Target, a DNA-binding response regulator from Gammaproteobacteria: MKILIADDHAVVRQGYVSLLSMALDPCEVVEAASGEEACEYCRVHQPDLIIMDVGLPGISGIESAARILEDQQDARILFFSMYNEVPIVKRALQVGAMGYITKSCDTDILIKAVQRVAEGEIFVEYDLIMKSSFNDQASESSKLQQLTRRQFEVFSMLARGLSNDEIAHALAIEKKTVANTVTAIKSSLGIESMAKLVFFAIDAGLVQICTQPAVSVAQA
Starting minibinder, 65 residues: MKKRKRFTRRELLLAYEFILLAVPFVPPGEDAFTVRKRDDGTFVVTGNGKVFEFDPDSFTITRLR

A model of the two together, with the target as the first chain:
Amino acid sequence: MKILIADDHAVVRQGYVSLLSMALDPCEVVEAASGEEACEYCRVHQPDLIIMDVGLPGISGIESAARILEDQQDARILFFSMYNEVPIVKRALQVGAMGYITKSCDTDILIKAVQRVAEGEIFVEYDLIMKSSFNDQASESSKLQQLTRRQFEVFSMLARGLSNDEIAHALAIEKKTVANTVTAIKSSLGIESMAKLVFFAIDAGLVQICTQPAVSVAQA
Amino acid sequence: MKKRKRFTRRELLLAYEFILLAVPFVPPGEDAFTVRKRDDGTFVVTGNGKVFEFDPDSFTITRLR
Repeated sequence: MKILIADDHAVVRQGYVSLLSMALDPCEVVEAASGEEACEYCRVHQPDLIIMDVGLPGISGIESAARILEDQQDARILFFSMYNEVPIVKRALQVGAMGYITKSCDTDILIKAVQRVAEGEIFVEYDLIMKSSFNDQASESSKLQQLTRRQFEVFSMLARGLSNDEIAHALAIEKKTVANTVTAIKSSLGIESMAKLVFFAIDAGLVQICTQPAVSVAQA
Repeated sequence: MKKRKRFTRRELLLAYEFILLAVPFVPPGEDAFTVRKRDDGTFVVTGNGKVFEFDPDSFTITRLR
């Protein structure tokens, strides 16, 4: 079985590679540090399973998964992420992923999820679903689900502090298209200003995607 | 080794919607919700010892165990 793991934290990623290699035999684990690297690998090699972090540098894990599935409709993607907020999880599953687990889960849950998804089963961590049923802000989840794929990726990049020029470059689209997309996002969310858009992103749990560089806050 | 039948994107969304509706009927535990597709197109949904047989075409539970 060939597994691709996409995560930008090299030490943590290597720990999961070692775990998967010991628990799953035969297993070959290949690494990617960005969404772009994951997409490039899948275009050439077609792994049996992709373990995808949502919070990748550059394009998000959600956009990466969408691109991979466009090229390979049978790709089996398991999200494995620190993000556990219902709006983000629902958006990730809507892309066509086979499952979602959090990095706070026990390592035996990761192994079970990999085995089940590799067999073609859907696998979603119980605690993640329970969070959505009993504590939930379903109205926020509904609004984010209304965004198109492009609108959601642009929104995620805005929340990370990217300029329209930076977004246009990252997505290989025109600056005018980004500006029109931002206007459409505001209309869809009922939000009048960029400041309110950022507060909406914080409430929806996208703050982790747009937070400060880890180096700057390593001592905090 | 054998791959099971693939979910369509529509079927994936239906499976996730069903999981969210099934949560109140499943006891707490450490397991996950899992879904597999049978040859006849029905879904088998498992959560913490509960098993639901679900028809995605009619959106009905055909068996509960």

The site on the target combines helix residues such as K90, L93, Q94 and K112 with a strand running from I122 to E125, plus the loops around them. I122, F123, V124 and I129 offer greasy surface, Y126 adds an aromatic ring, and D74, R76, K112 and E121 bring charge. The starting binder meets this site with an N-terminal loop, a long first helix (roughly residues 9 to 23), and a strand around residues 32 to 36 that pairs with the target's strand through backbone hydrogen bonds.

Every effect on binding described here comes from a structure prediction model, not from a laboratory test. Each variant is compared with the parent sequence, meaning the best design so far; a variant that beats it becomes the new parent.

## F7L and A32G

Problem: F7 sits in the binder's N-terminal loop and A32 at the start of its strand. Can both side chains be trimmed, with F7L and A32G?

Solution: This variant is far inferior by the score, so the parent sequence stays. In the parent, F7 lies against the target's M98 and I122, while A32 touches F123. With both mutations, the model no longer places the binder with confidence, so there are no new contacts to read. Losing greasy surface at both positions may contribute, but the pair can't be separated.

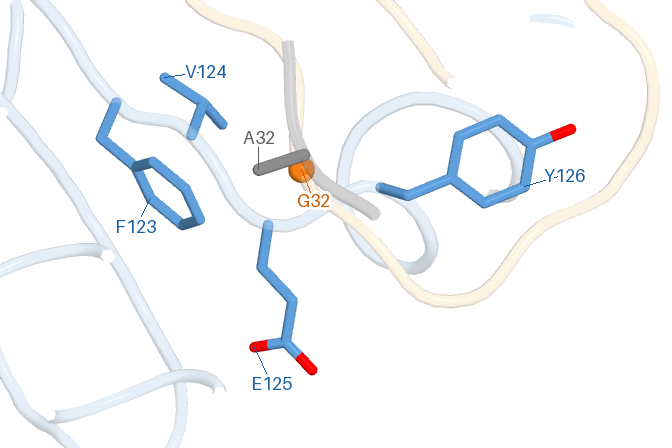
Close-up of A32G near the target's F123 and Y126, with the old side chain in gray, the new one in orange and the target's residues in blue. In every panel, a dashed line is a polar contact in that particular model; only those that persist from model to model count as bonds in the text.

## Y16F, L20T, P27L and V35I

Problem: Y16 and L20 are on the binder's helix, P27 is in the loop after it, and V35 is in the strand. What happens when Y16F, L20T, P27L and V35I arrive together?

Solution: Predicted affinity is much lower, and the parent sequence is kept. Y16 had rested on the target's L93, I122 and V124, and its side chain had hydrogen-bonded to the backbone of A97. V35 had paired with I122, while L20 and P27 made only slight contacts. The variant has no reliable predicted placement. Y16F does remove the hydroxyl that can make that hydrogen bond, a possible factor, but four mutations share the result.

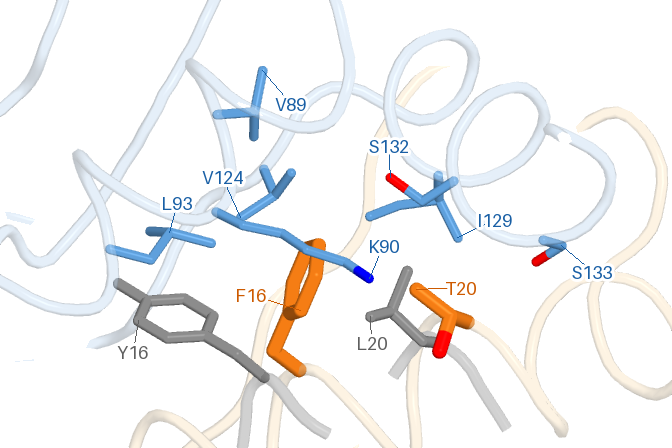
Close-up of Y16F and L20T beside the target's L93, V124, I129 and S133.

## E30A

Problem: E30 is in the loop leading into the binder's strand. Does this position need its charge, or would the small side chain of E30A do?

Solution: E30A is predicted to strengthen binding, and it is carried forward. E30 had no lasting contact with the target, whereas A30 rests against the target's Y126. A likely reason is that a small nonpolar side chain suits an aromatic neighbor better than a charged one. As the only mutation here, E30A accounts for the gain.

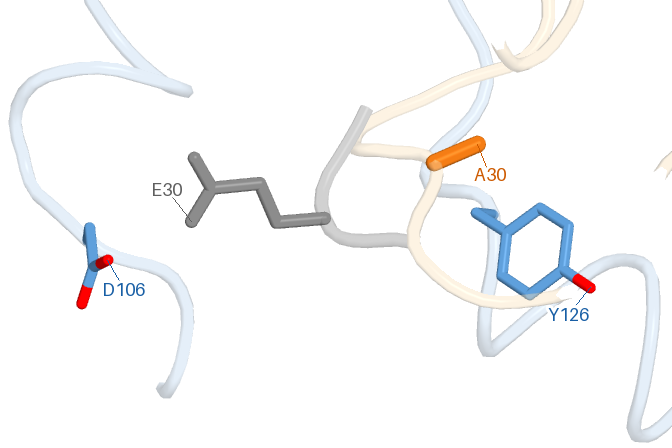
Close-up of E30A with the target's D106 and Y126.

## L20F and P27G

Problem: L20 is on the binder's helix and P27 in the loop that follows. Can a larger side chain at one and a more flexible residue at the other, L20F with P27G, improve the fit?

Solution: Predicted affinity is essentially unchanged, so the parent sequence remains. L20 touched the target's S133; F20 instead reaches K90, I129 and S132. The backbone of G27 gains a hydrogen bond to Y126, and the binder's V23 now meets I129. These added contacts don't explain why the score fails to move.

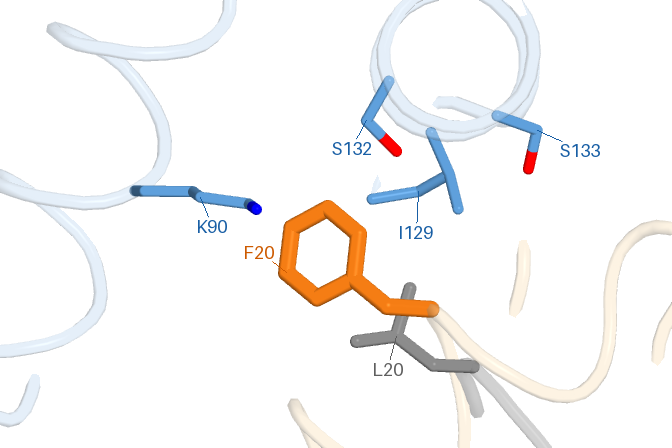
Close-up of L20F with the target's K90, I129, S132 and S133.

## R6V and L12I

Problem: R6 is in the N-terminal loop and L12 on the helix. What if the first loses its charge and the second only changes shape, through R6V and L12I?

Solution: The variant is superior by the score and becomes the new parent sequence. R6 had lain against the target's D74; V6 makes only light contact with R76 and G120. I12 keeps the neighbors of L12, G96 and I122, and the binder's R9 now touches V95. The contacts don't clearly account for the gain, and the two mutations can't be credited separately.

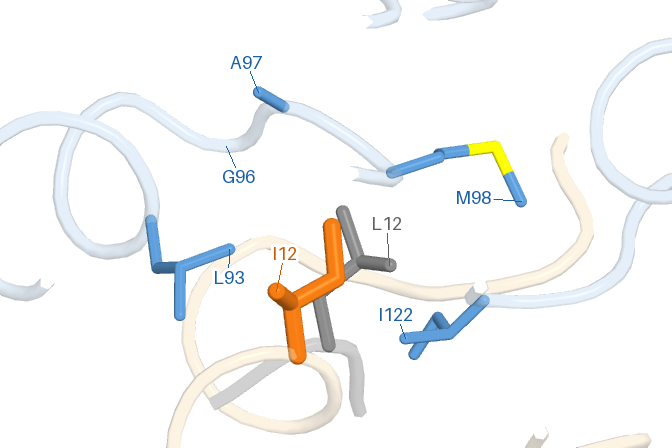
Close-up of L12I among the target's L93, G96, M98 and I122.

## K2P, I19M, L20I and T34V

Problem: K2 is near the binder's N-terminus, I19 and L20 are on the helix, and T34 is in the strand. How does the design respond to K2P, I19M, L20I and T34V at once?

Solution: Predicted affinity is higher, and all four mutations are carried forward. M19 touches the target's V124 as well as I129, I20 reaches S132 as well as S133, and V34 meets R116 and E121 in addition to F123. Position 2 has no steady contact before or after. Elsewhere, Y16 gains S132, V23 gains I129 and V26 gains Y126. Broader nonpolar contact is a plausible reason, though the share of each mutation is unknown.

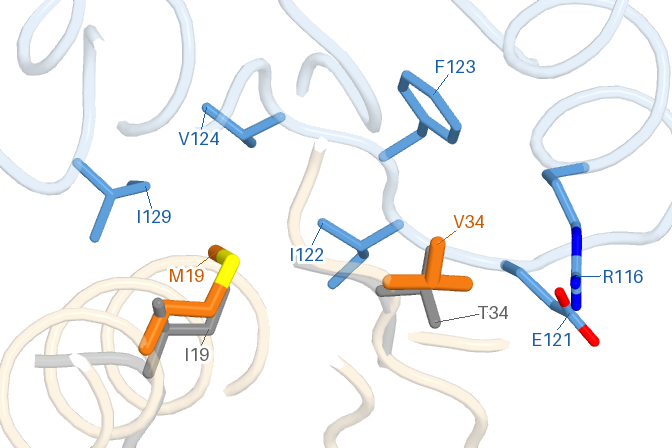
Close-up of T34V and I19M near the target's R116, E121, F123, V124 and I129.

## G29D and D31E

Problem: G29 and D31 are in the loop before the binder's strand. Is there room for a new acid and a longer one, G29D with D31E?

Solution: The score barely changes, and the parent sequence stays. E31 keeps everything D31 had: contact with the target's I109, a salt bridge with K112 and a backbone pairing with Y126. G29 had only grazed Y126, and D29 has no steady contact. The binder's K3 gains D74. E31 also sits close to D108, where like charges should repel, which may offset any benefit.

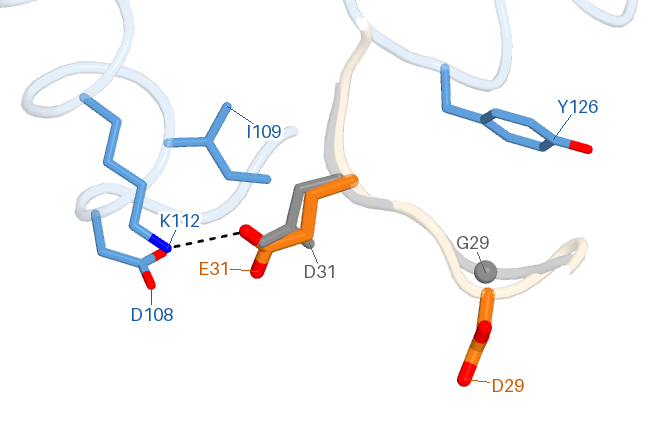
Close-up of D31E and G29D with the target's D108, I109, K112 and Y126.

## K5L, F7N, L13I and A32Q

Problem: K5 and F7 are in the N-terminal loop, L13 is on the helix and A32 is in the strand. Does the interface accept K5L, F7N, L13I and A32Q?

Solution: This variant is predicted to weaken binding severely, so none of it is kept. The parent had K5 against the target's Q73 and D74, F7 on M98 and I122, L13 on Q94, and A32 on F123. The model offers no trustworthy placement for the new version. Putting polar asparagine where F7 met greasy neighbors could well hurt, but the four effects are tangled.

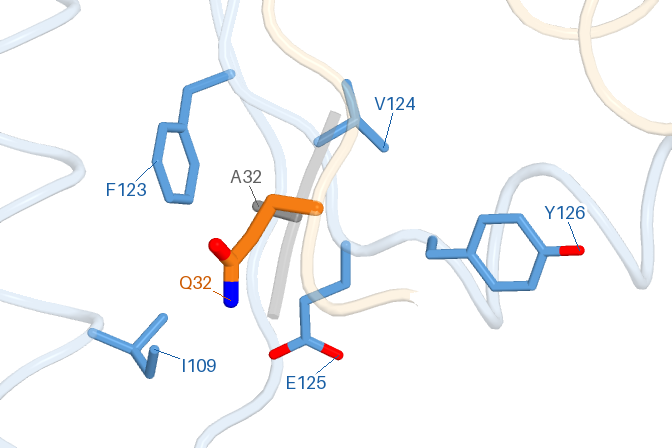
Close-up of A32Q with the target's I109, F123 and Y126.

## V23L

Problem: V23 is near the end of the binder's helix. Does one extra carbon, in V23L, help it fill the site?

Solution: V23L leaves predicted affinity about level, and the parent sequence is retained. V23 touched the target's I129, M130 and S133; L23 keeps M130, picks up Y126 and gives up the other two. K5's side chain gains a hydrogen bond to the backbone of Q73, L13 reaches L93 and M19 reaches I122, but V26 loses Y126. Gains and losses seem to cancel.

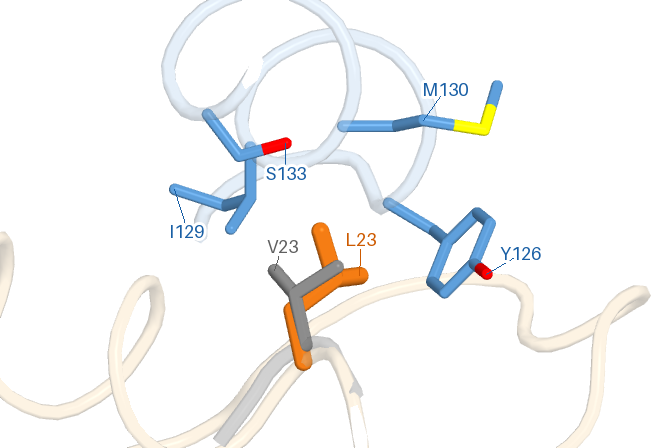
Close-up of V23L with the target's Y126, I129, M130 and S133.

## D31E

Problem: D31 is the acid just before the binder's strand. With nothing else altered, does D31E make any difference?

Solution: By the score, the variant and its parent sequence are nearly equal, so D31 stays. Both acids touch the target's I109, form a salt bridge with K112 and pair through the backbone with Y126. Since the negative charge is preserved, so, it seems, is the interaction.

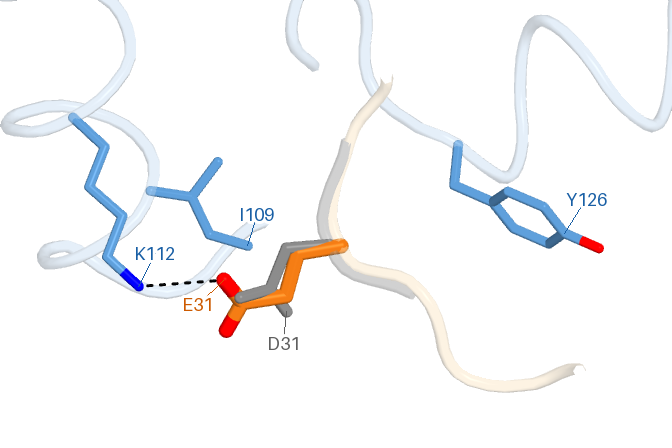
Close-up of D31E with the target's I109, K112 and Y126.

## I12L, V26I, A30K and R36L

Problem: I12 is on the helix, V26 and A30 are in the connecting loop, and R36 is in the strand. What do I12L, V26I, A30K and R36L do in combination?

Solution: Predicted affinity falls sharply, and the parent sequence stands. L12 loses the target's L93 but keeps G96 and I122. I26 only brushes Y126, and K30 leaves Y126 for a faint touch on I109. L36 still lies against E121, but without arginine's opposite charge, one possible cost. Y16 also loses S132 and D31 loses I109. No single mutation can be blamed.

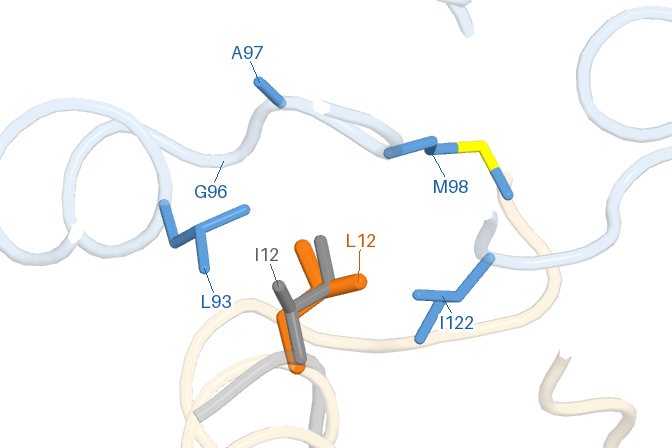
Close-up of I12L near the target's L93, G96, M98 and I122.

## V6P

Problem: V6 is in the N-terminal loop. Would the stiffer proline of V6P serve better there?

Solution: V6P makes little difference to predicted affinity, and valine is kept. V6 touches the target's G120; P6 touches G120 and M98. K5 also gains contact with M98 and a side-chain hydrogen bond to the backbone of G96. Why these additions bring no benefit isn't evident from the contacts.

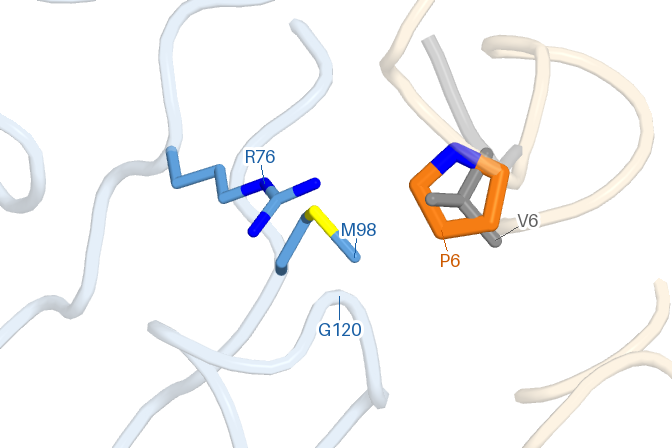
Close-up of V6P with the target's R76, M98 and G120.

## V34I

Problem: V34 is in the binder's strand. Is there anything to gain from the slightly larger V34I?

Solution: The two versions are predicted to bind about equally well, so V34 remains. Either side chain lies against the target's R116, E121 and F123. The extra carbon reaches no new residue, which fits the flat result.

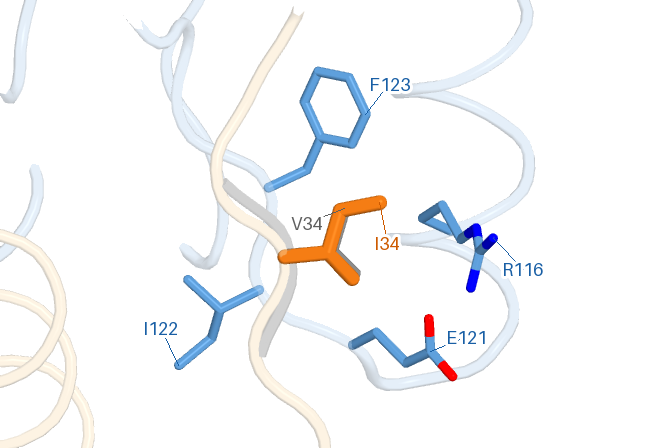
Close-up of V34I with the target's R116, E121, I122 and F123.

## F33Y

Problem: F33 is in the middle of the binder's strand. Can its ring carry the extra hydroxyl of F33Y?

Solution: F33Y is inferior by the score, and F33 is kept. Y33 retains the backbone pairing with the target's V124 and the contacts with Y126 and I129; the one listed loss is V26's contact with Y126. A polar hydroxyl placed in largely greasy surroundings may carry a cost that the contacts don't show.

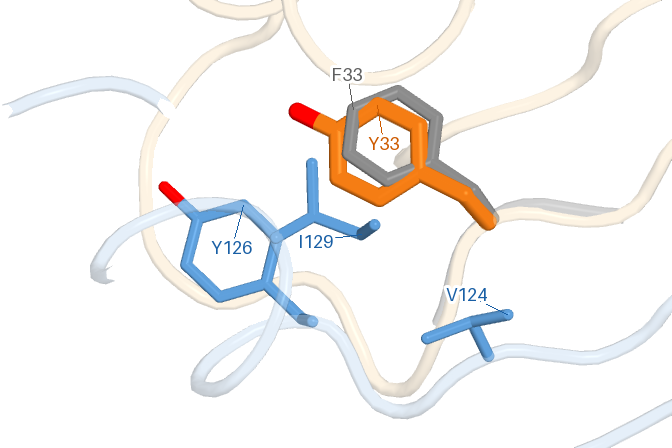
Close-up of F33Y with the target's V124, Y126 and I129, the old binder laid onto the new pose.

## R4D, R9L, L13F and I20A

Problem: R4 is in the N-terminal loop, while R9, L13 and I20 are on the helix. How well does the binder take R4D, R9L, L13F and I20A?

Solution: The variant is predicted to bind far more weakly, and the parent sequence is unchanged. D4 keeps its backbone hydrogen bond to the target's R76, and F13 stays on Q94. L9 only skims Q94, V95 and G96, where R9 had rested on V95. A20 barely meets I129 and S133, losing the firmer hold I20 had on S132 and S133. I12 also loses L93, and Y16 loses K90 and S132. The smaller side chain at position 20 may contribute, but the four mutations can't be separated.

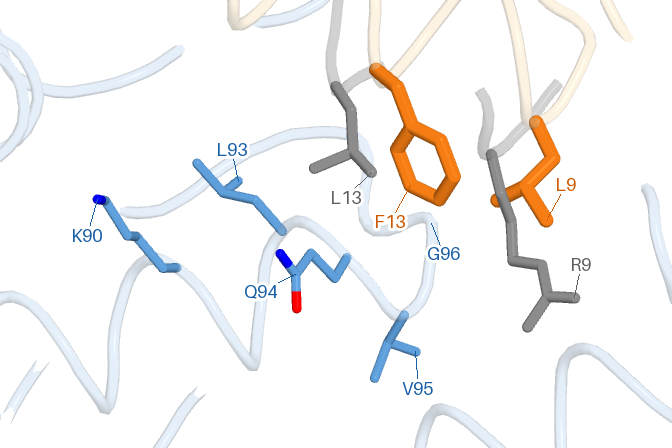
Close-up of R9L and L13F with the target's K90, L93, Q94, V95 and G96.

## The best design, and what this target wants

The best design carries K2P, R6V, L12I, I19M, L20I, E30A and T34V, and its predicted affinity is far higher than that of the starting binder: MPKRKVFTRREILLAYEFMILAVPFVPPGADAFVVRKRDDGTFVVTGNGKVFEFDPDSFTITRLR

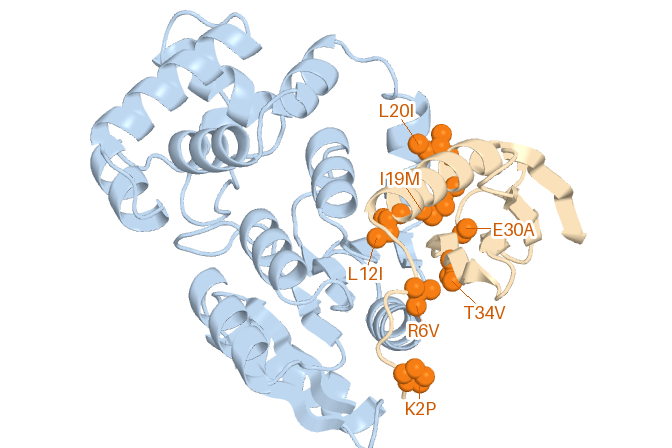
The whole final complex, with the target in pale blue, the binder in pale orange and the side chains that differ from the start as orange spheres.

The predictions favor a binder that covers the target's greasy strand and neighboring helices with well-fitted nonpolar side chains. On the binder's helix, I12, M19, I20 and V23 do much of this work. Leucine is tolerated at 23. At 20, isoleucine belongs to an improved combination, while threonine and alanine appear only in failed ones. Y16 adds both ring contact and a hydrogen bond, now to the target's S132; its one replacement, phenylalanine, came in a failed group.

In the strand, F33 should stay phenylalanine, since tyrosine alone scores worse. Position 34 accepts valine or isoleucine equally. Position 30 favors a small nonpolar residue beside Y126: alanine beats glutamate on its own, while lysine appears only in a failed group. Position 31 needs an acid to meet K112, and aspartate or glutamate will do.

Some warnings are less certain. Replacing F7 or A32 coincides with collapse both times, but always alongside other mutations. Losing R9 or R36 also occurs only within failed groups, so keeping them is the cautious choice. In the N-terminal loop, position 6 does well without its arginine in an improved pair, and valine and proline score alike there.

More contacts don't guarantee a better score: several variants gain neighbors and go nowhere. What the predictions favor is preserving the greasy core, the strand pairing and the acid facing K112, then changing one position at a time.